Interviewer: This site pairs a greasy strand surface with a rim of charges of both signs. A binder has to bury oily side chains in the middle without stranding charged ones at the edge. The target is the small ribosomal subunit protein bS6, and the binder is an antibody Fv, with heavy chain HC and light chain LC. Each chain is numbered sequentially from its first residue.
Target, bS6: MAKYEILYIIRPNIEEEAKNALVARFDSILTDNGATVVESKDWEKRRLAYEIQDFREGLYHVVNVEANDATALNEFDRLSKINGDILRHMIVKLDA
Starting Fv, HC then LC: VH: QVQLKQSDAELVKPGASVKISCKASGYTFTNKIIHWVKQKPEQGLDWIGYIDLDNGNTKYNEKFKDKVTLTADKSSSTASMHLNSLTSEDSAVYFCKRFTVLQHYWGQGTTLTVSS VL: DILMTQSHKFMSTSVGDRVSITCKASQDIGELVAWYQQKPGRSPKVLIYSAFLRETGVPDRFTGSGSGTDFTLTISNVQSEDLTDYFCQQFRDAPLTFGVGTKLELK

The predicted pose of the binder on its target:
Amino acid sequence: MAKYEILYIIRPNIEEEAKNALVARFDSILTDNGATVVESKDWEKRRLAYEIQDFREGLYHVVNVEANDATALNEFDRLSKINGDILRHMIVKLDA
Amino acid sequence: QVQLKQSDAELVKPGASVKISCKASGYTFTNKIIHWVKQKPEQGLDWIGYIDLDNGNTKYNEKFKDKVTLTADKSSSTASMHLNSLTSEDSAVYFCKRFTVLQHYWGQGTTLTVSS
Amino acid sequence: DILMTQSHKFMSTSVGDRVSITCKASQDIGELVAWYQQKPGRSPKVLIYSAFLRETGVPDRFTGSGSGTDFTLTISNVQSEDLTDYFCQQFRDAPLTFGVGTKLELK
């Protein structure tokens, strides 16, 4: 079982209910596709190294994931790219 | 605040062995993988390998596989690097480090001097 | 092994200038690169991780960009304390590898 860490950055002006729904949805994408979400938590609002979509900061959300293959990570990646509330995301395999 | 505190500098003779330690402390971290890096003066950095403090799993750079053994003590959150059969080529500063999307912290370094 | 190449070992600049330090990976690493600053006798300090994310407490004048194989650390409004060593590091695949560094010097 491989260990992954996911960071995604949410637009800072999202309403709290919408943010909670987004986080819950993306956690479910992982679990529905065979991964275990070990931890999913808000990190903090941080300044970006450069402006993304006219924002200079974002809400950082971090997910620690365990999976037997890349299926859940690939689906997360695909859906993150088309979500208008996610400014950026990245997936790191920790035990590569 | 995440901190990595390394053991003190070592002066040792050729042929000896040494243990360098790295104690992790600070806020909650789910990823407990500790990386080790070698830096010689005026030279680049070489990745040595990692150990996972949770399960003891290791991975080694092939160039260090016969030189280095990594161990972990879960109860003290301490990783240790054992270097054997020391030569002058092992004289360097050794760092422990965390490599994640958000946790890029280096220990203060441990200077190892191998001298006759 | 993934080779990280910094084409300039030395770069000259003046306080107040803008400078860009480059790093090239020998294969596609996505955005899995970090940029470090290291002053003599000290531990490396992360400035930018994951190509573009600034570490807490790092001044806004440091920016990172790039994806795939070509990466850039840009320092705007260079300060005297910025005249030190900078290197990149990939963390996509073991063995993890570093650039040899670029020393930023006063012109």
């Amino acid at each position: 079982m491989a260990k992954y860490e996911i960071l995604y950055i949410i637009r800072p002006n999202i309403e709290e209910e919408a943010k909670n729904a987004l986080v819950a949805r993306f956690d479910s994408i992982l679990t529905d596709n065979g991964a275990t979400v070990v931890e999913s938590k808000d990190w903090e609002k941080r300044r970006l190294a450069y402006e993304i979509q006219d924002f200079r900061e974002g809400l950082y959300h971090v997910v620690n994931v365990e999976a037997n293959d890349a299926t859940a990570l690939n689906e997360f990646d695909r859906l993150s790219k088309i979500n208008g509330d996610i400014l950026r995301h990245m997936i790191v395999k920790l035990d590569a | 605040q995440v901190q990595l505190k390394q053991s003190d500098a070592e002066l040792v003779k050729p042929g000896a062995s040494v243990k360098i330690s790295c104690k992790a402390s600070g806020y909650t971290f789910t990823n407990k993988i500790i990386h080790w890096v070698k830096q010689k003066p005026e030279q680049g950095l070489d990745w040595i390998g990692y150990i996972d403090l949770d399960n003891g799993n290791t991975k080694y750079n092939e160039k260090f596989k016969d030189k280095v053994t990594l161990t972990a003590d879960k109860s003290s959150s301490t990783a240790s690097m054992h270097l054997n059969s020391l030569t002058s080529e092992d004289s360097a500063v050794y760092f422990c480090k965390r490599f994640t999307v958000l946790q890029h912290y280096w220990g203060q370094g441990t200077t190892l001097t191998v001298s006759s | 092994d993934i080779l990280m190449t910094q084409s300039h070992k030395f770069m000259s600049t003046s306080v107040g200038d803008r400078v860009s330090i480059t790093c090239k990976a020998s294969q596609d690493i996505g955005e899995l690169v970090a940029w470090y600053q290291q002053k003599p006798g000290r531990s490396p300090k992360v400035l930018i991780y994951s190509a573009f994310l600034r570490e807490t407490g790092v001044p806004d004048r440091f920016t990172g960009s790039g994806s795939g194989t070509d990466f850039t650390l840009t320092i705007s409004n260079v300060q005297s304390e910025d005249l030190t060593d900078y290197f990149c590091q990939q963390f996509r695949d073991a063995p993890l590898t570093f650039g040899v560094g670029t020393k930023l010097e006063l012109k």

Designer: The greasy part of the target is L7, I9, W43, Y60, V62, M90 and V92. Around it lie the basic residues K3, R46, R47 and R88 and the acidic E5, E39 and D95. In the starting design, HC V101 and L102 cover much of the greasy part, while HC D52 pairs with K3 and LC E31 with R88. All of this is computed, not measured: a structure prediction model supplies the poses, and its scoring of the interface decides whether an edit counts as stronger or weaker.

Interviewer: The first trial makes two edits in CDR-H1, HC F29L and T30P. What happens?

Designer: Together they bring a predicted gain and enter the working design. F29 has no steady contact with the target, whereas L29 rests against W43 and V62. T30 touches V38 and N64 and hydrogen-bonds to E39; P30 gives up that bond but keeps all three as neighbors. Perhaps the added greasy contact outweighs the lost bond, though the trial can't divide credit between the edits.

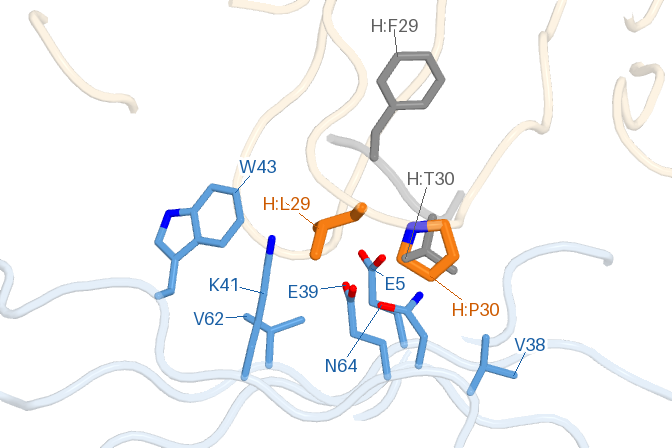
HC F29L and T30P near W43, V62, V38, E39 and N64 of the target, with the old side chains gray, the new ones orange and the target's residues blue. In every panel, a dashed line is a polar contact in that particular model; the text goes by what most predictions agree on, which may be fewer bonds.

Interviewer: Next is HC I33V, also in CDR-H1, a trim of one carbon.

Designer: The calculation disfavors it strongly, so I33 stays. Isoleucine lies against L94 and D95 at the end of the target chain, and valine holds no steady contact with either. The likely reason is size: the shorter side chain seems to fall short of that edge.

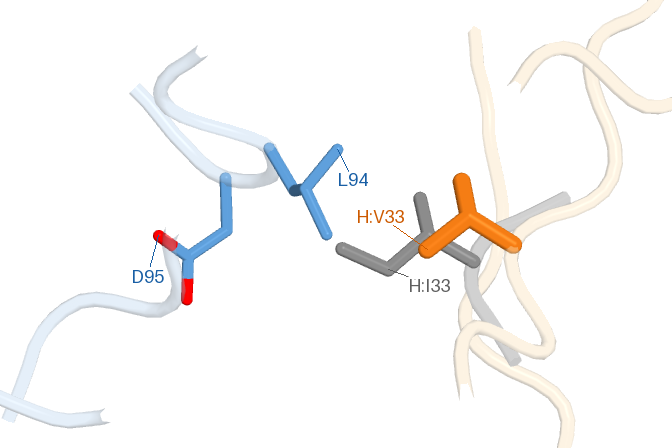
HC I33V beside target residues L94 and D95.

Interviewer: Now the light chain. LC A94I puts a larger greasy residue in CDR-L3.

Designer: Predicted binding is stronger, and I94 joins the working design. A94 only grazes the target's A96, while I94 sits firmly against it. HC K59 loses its own contact and hydrogen bond there, so one neighbor of A96 replaces another. As the edit is alone, the gain belongs to it, plausibly because isoleucine offers more greasy surface.

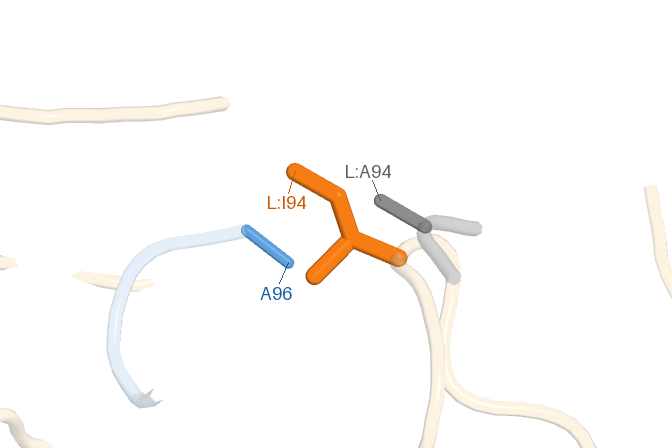
LC A94I beside target residue A96.

Interviewer: Back to position 33, this time going larger: HC I33F, together with its neighbor I34M.

Designer: That pair is a large predicted loss, and neither edit is kept. F33 still meets L94 and D95 and adds K3. Position 34 has no steady contact before or after. Elsewhere, T28 loses its contacts with K41 and W43, and L29 loses V62. Some disturbance within CDR-H1 is possible, but the trial doesn't say which edit causes it.

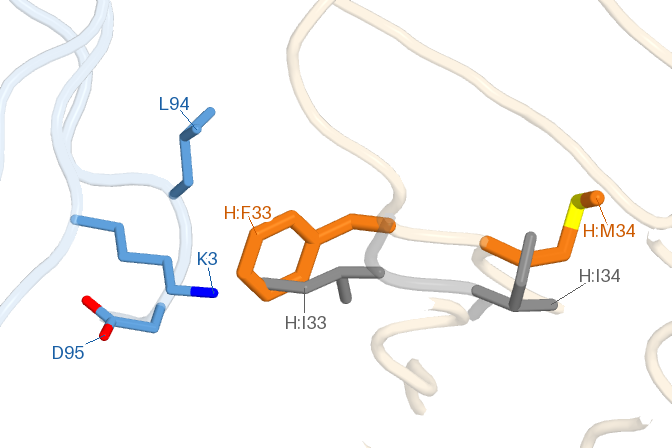
HC I33F and I34M near target residues K3, L94 and D95.

Interviewer: Two light-chain edits follow: E31L in CDR-L1 and L53Y in CDR-L2.

Designer: Predicted binding is much weaker, so E31 and L53 remain. E31 forms a salt bridge with R88, which an uncharged leucine cannot replace. L53 lies loosely near L7, I9 and Y60; Y53 takes firmer hold of Y60 and R46, with a hydrogen bond to R46. Losing the charge pair is a reasonable suspect, but the two edits are never separated.

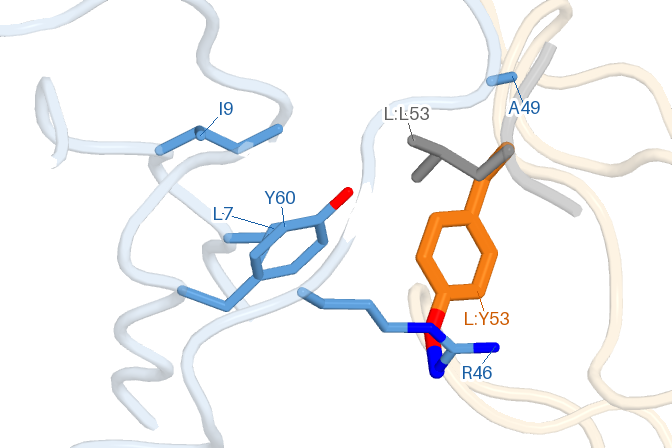
LC L53Y near target residues L7, I9, R46, A49 and Y60.

Interviewer: The next trial spans both chains: HC F99G in CDR-H3 and LC D93Y in CDR-L3.

Designer: It is strongly disfavored by the calculation, and the working design is unchanged. F99 makes light contact with V92 and L94, and glycine, having no side chain, makes none. LC D93 brushes A96, and Y93 doesn't hold even that. HC I33 also loses D95, and V101 loses V62. Those losses fit the result without showing which edit matters more.

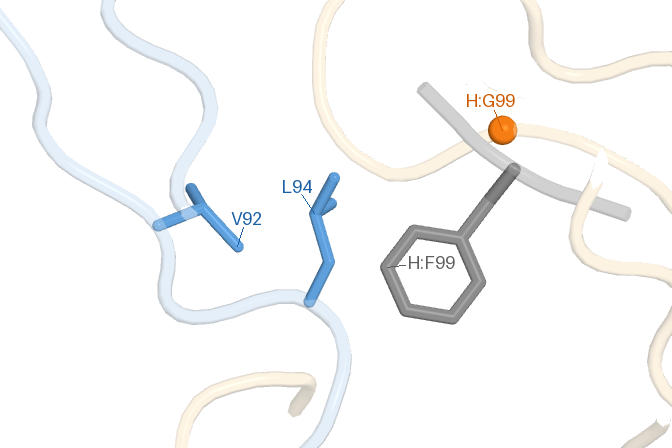
HC F99G near target residues V92 and L94.

Interviewer: HC L29F now restores the starting residue at 29, alongside LC F52L in CDR-L2.

Designer: Predicted binding is weaker, and both edits are dropped. F29 keeps W43 but loses V62. L52 still covers Y50 and R88, as phenylalanine does, and its backbone gains a hydrogen bond with that of A49. T28 lets go of K41 and W43. The result agrees with leucine suiting position 29, but F52L could share the blame.

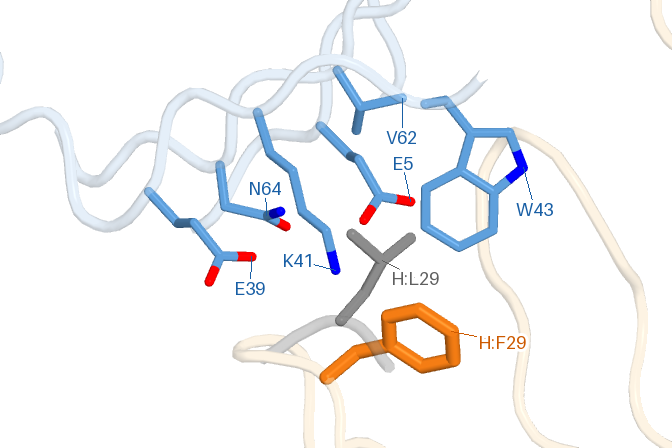
HC L29F near target residues W43, V62, K41, E39 and N64.

Interviewer: Another return to a starting residue: HC P30T, paired with N55D in CDR-H2, which puts an acid near K3.

Designer: The outcome is a large predicted loss, so P30 and N55 stay. D55 does form a salt bridge with K3, where N55 has only a loose contact. T30 recovers its hydrogen bond to E39 but loses V38, and T28 loses K41 and W43. K3 already has an acidic partner in D52, so a further one may add little. That doesn't explain so large a drop.

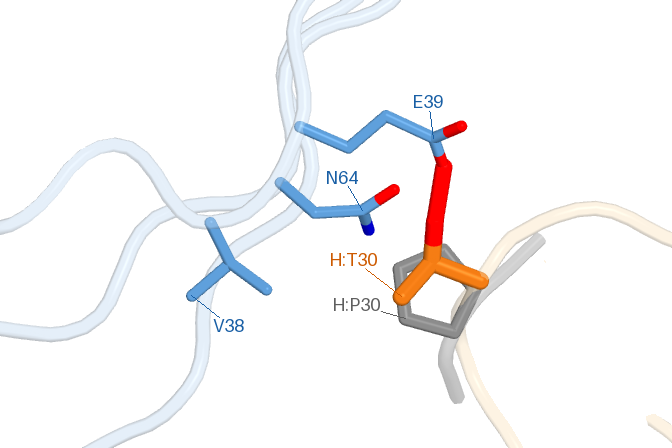
HC P30T near target residues V38, E39 and N64.

Interviewer: Then HC Y50E in CDR-H2, with LC L53M in CDR-L2.

Designer: A predicted loss, and neither edit is carried forward. Y50 sits against D95, while E50 has only faint contact there. One acid facing another is a plausible cause. M53, by contrast, makes firm contact with L7, Y60 and M90. Better contacts on the light chain don't rescue the pair.

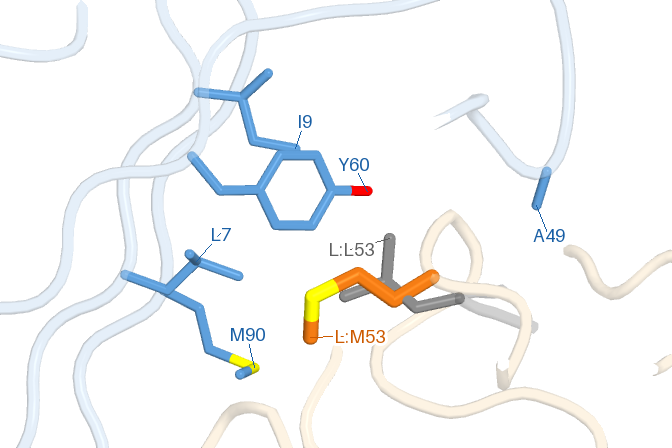
LC L53M near target residues L7, I9, A49, Y60 and M90.

Interviewer: If D95 is acidic, what about a base opposite it? The trial is HC Y50K alone.

Designer: Predicted binding is far weaker, and Y50 stays. No salt bridge to D95 appears. The lysine side chain hydrogen-bonds to the backbone of L94 instead, and contact with D95 disappears from both position 50 and I33. Opposite charge alone evidently doesn't replace what tyrosine offers, perhaps its broad aromatic surface.

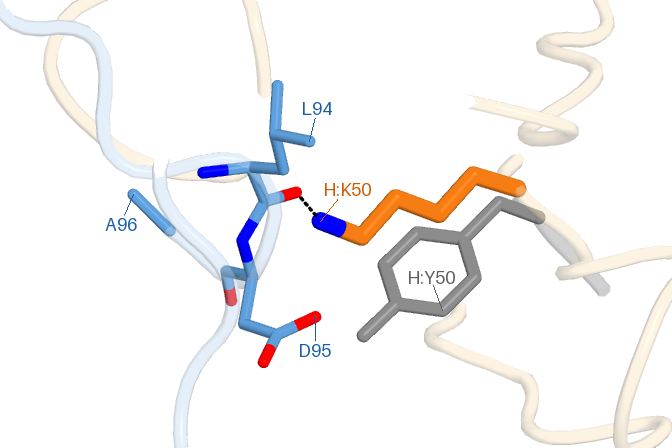
HC Y50K near target residues L94, D95 and A96.

Interviewer: Two edits in CDR-H3 come next, HC T100K and L102G.

Designer: The calculation disfavors them by a wide margin, and the working design keeps T100 and L102. L102 lies across L7, W43, Y60 and V62, in the middle of the greasy surface, while T100 only skims E5. The model can't place either new residue reliably, so there are no new contacts to interpret. Glycine has no side chain to cover that surface, which probably hurts, but T100K isn't tested separately.

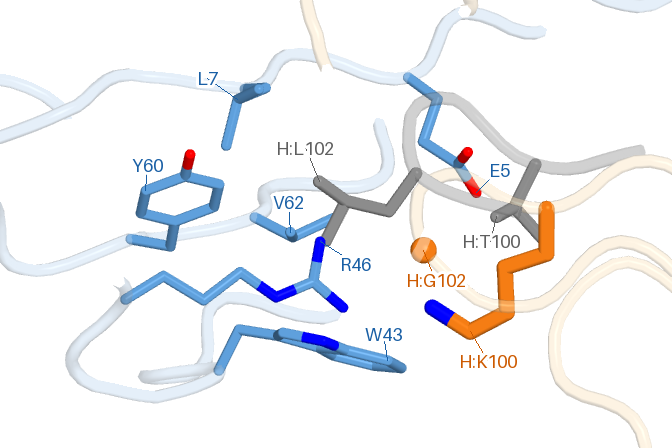
HC T100K and L102G, laid onto the earlier design's pose, near target residues E5, L7, W43, Y60 and V62.

Interviewer: HC P30T reappears, now with LC F91Y in CDR-L3.

Designer: Predicted binding is weaker, and both positions stay as they are. T30 keeps E39 and N64 but again loses V38. Y91 meets V92 just as F91 does, although its added hydroxyl is polar in a greasy setting. HC L29 loses V62, and LC L32 loses M90. P30T has now been on the losing side with two different partners, which is suggestive but isn't an isolated test.

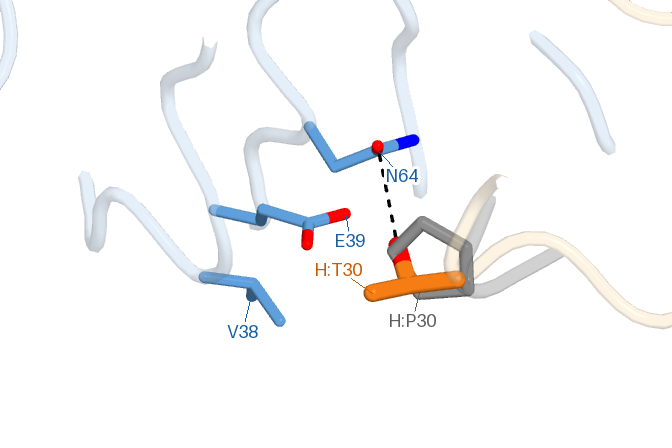
HC P30T near target residues V38, E39 and N64.

Interviewer: Now HC T28I in CDR-H1 with L102V in CDR-H3.

Designer: This is a predicted loss, so T28 and L102 are retained. I28 keeps W43 but loses the backbone hydrogen bond to K41. V102 holds W43 and V62 and gains a backbone hydrogen bond to R46, yet drops L7 and Y60. The shorter side chain probably covers less of the greasy surface, though T28I may contribute too.

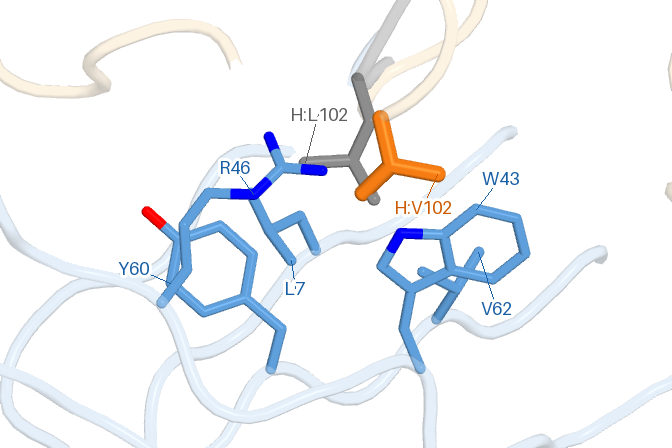
HC L102V near target residues L7, W43, R46, Y60 and V62.

Interviewer: One residue earlier, HC V101Y is tried alone.

Designer: The predicted loss is large, and V101 stays. Valine touches E5, L7, V62, M90 and V92, and its backbone hydrogen-bonds to E5. With tyrosine, the model no longer gives a dependable position for the residue. My inference is that a much bulkier, partly polar side chain suits this crowded spot badly.

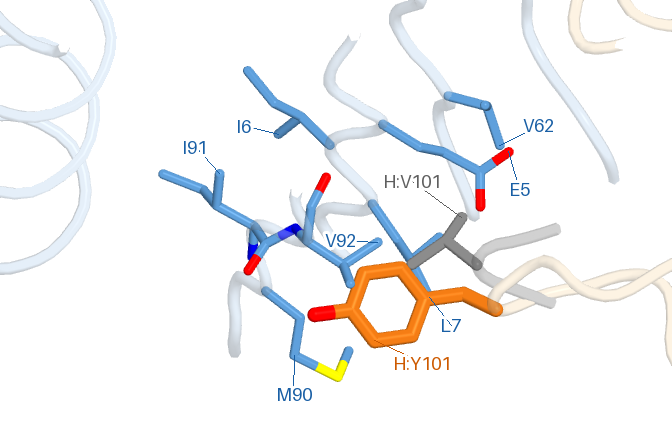
HC V101Y near target residues E5, L7, V62, M90 and V92.

Interviewer: HC I33F returns without I34M, accompanied by LC R92L in CDR-L3.

Designer: The pair is favored by the calculation, and F33 and L92 both enter the working design. F33 again reaches K3, L94 and D95. L92 touches A96 as lightly as R92 does. K59 regains its hydrogen bond to the backbone of A96, and LC F91 adds M90, while L102 loses L7. Phenylalanine's larger surface may help, but R92L could account for some or all of the gain.

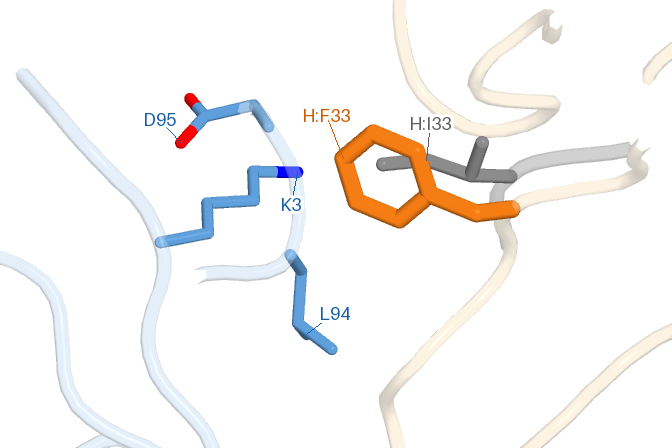
HC I33F near target residues K3, L94 and D95.

Interviewer: Position 50 again, with arginine: HC Y50R alone.

Designer: Predicted binding is weaker, so tyrosine holds its place. R50 stays against D95, and its side chain hydrogen-bonds to the D95 backbone, yet no salt bridge appears. On contacts alone it looks at least as good as tyrosine, so they don't explain the loss.

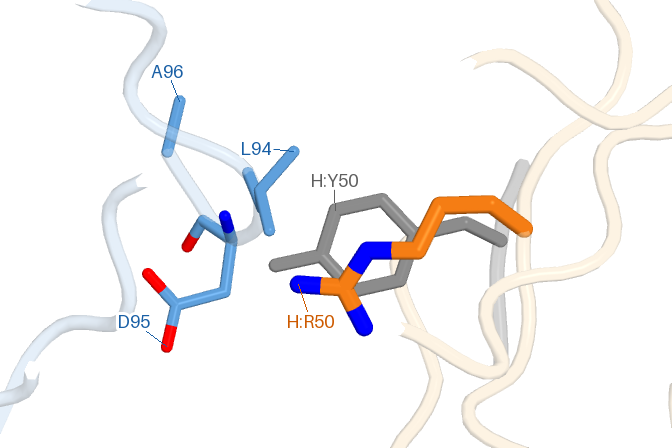
HC Y50R near target residues L94, D95 and A96.

Interviewer: The same HC Y50R is then combined with F99I in CDR-H3.

Designer: That too is a predicted loss, and neither edit is adopted. R50 keeps D95, this time without the hydrogen bond. I99 loses the slight touch on V92 that F99 has. K59 gives up its bond to A96, and V101 gives up I6. Since Y50R loses by itself, F99I at least doesn't turn it into a gain.

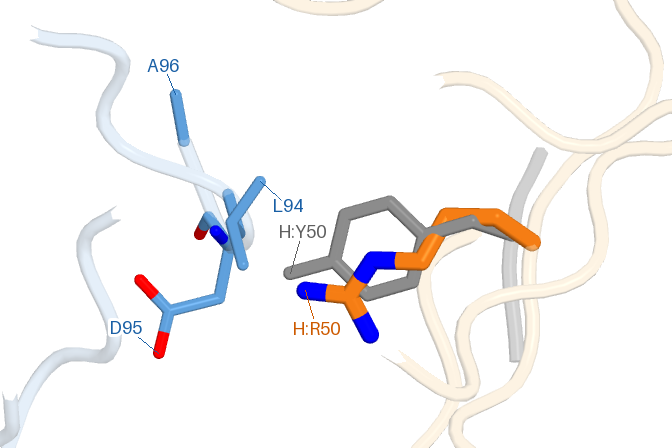
HC Y50R near target residues L94, D95 and A96.

Interviewer: And HC L102M, a longer, more flexible greasy side chain in CDR-H3?

Designer: The calculation disfavors it, and L102 remains. M102 keeps W43, Y60 and V62, regains L7 and adds a backbone hydrogen bond to E5. Meanwhile L29 loses V62, and V101 loses both I6 and V62. Those losses may offset the gains, but the contacts don't settle it.

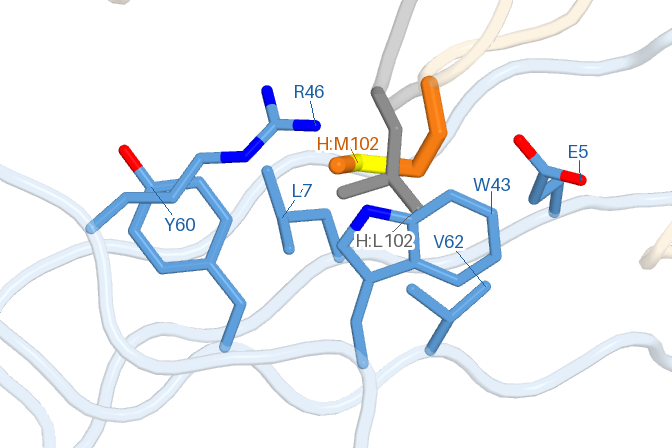
HC L102M near target residues E5, L7, W43, Y60 and V62.

Interviewer: That is the last trial. Which design stands as the overall best?

Designer: The one set by HC I33F with LC R92L. Against the start it carries HC F29L, T30P and I33F and LC R92L and A94I, and its predicted gain over the start is large.
Final Fv, HC then LC: VH: QVQLKQSDAELVKPGASVKISCKASGYTLPNKFIHWVKQKPEQGLDWIGYIDLDNGNTKYNEKFKDKVTLTADKSSSTASMHLNSLTSEDSAVYFCKRFTVLQHYWGQGTTLTVSS VL: DILMTQSHKFMSTSVGDRVSITCKASQDIGELVAWYQQKPGRSPKVLIYSAFLRETGVPDRFTGSGSGTDFTLTISNVQSEDLTDYFCQQFLDIPLTFGVGTKLELK

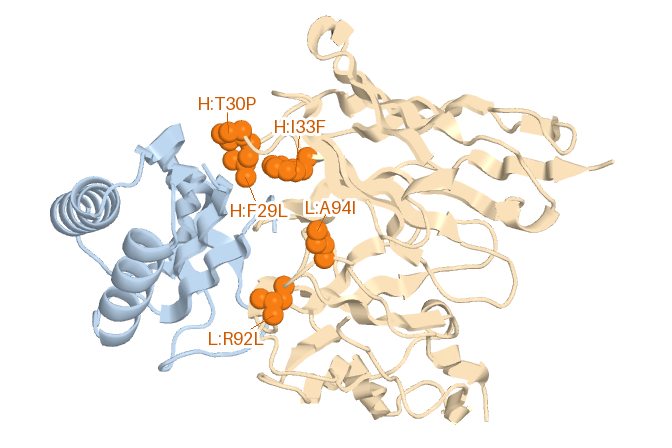
The whole final complex, with the target pale blue, the binder pale orange and the side chains that differ from the start shown as orange spheres.

Interviewer: So what does this target want from a binder?

Designer: The predictions favor a greasy center built on HC V101 and L102. At 101, valine is preferred to bulky tyrosine. At 102, leucine fares better than methionine, and the trials containing valine or glycine also lose, though each has a second edit.

At the chain end, near L94 and D95, HC 33 needs more bulk than valine. Phenylalanine is in the best design, but it wins with R92L and loses with I34M, so its own share is open. HC 50 favors tyrosine: lysine and arginine each lose alone, and glutamate loses in company. LC 94 gives the cleanest gain, a greasy isoleucine against A96.

In CDR-H1, leucine at 29 and proline at 30 win together, and trials reversing either one lose, always with another edit present. At the rim, the acids HC D52 and LC E31 sit opposite K3 and R88. Keeping E31 looks prudent, though its loss is tested only alongside L53Y.

What to avoid is trimming the greasy contacts, or trusting charge to replace an aromatic residue beside D95. Nor should a new contact be taken as proof of improvement: N55D gains a salt bridge and L102M gains several contacts, yet both trials lose. Whether any of these designs really binds remains unknown.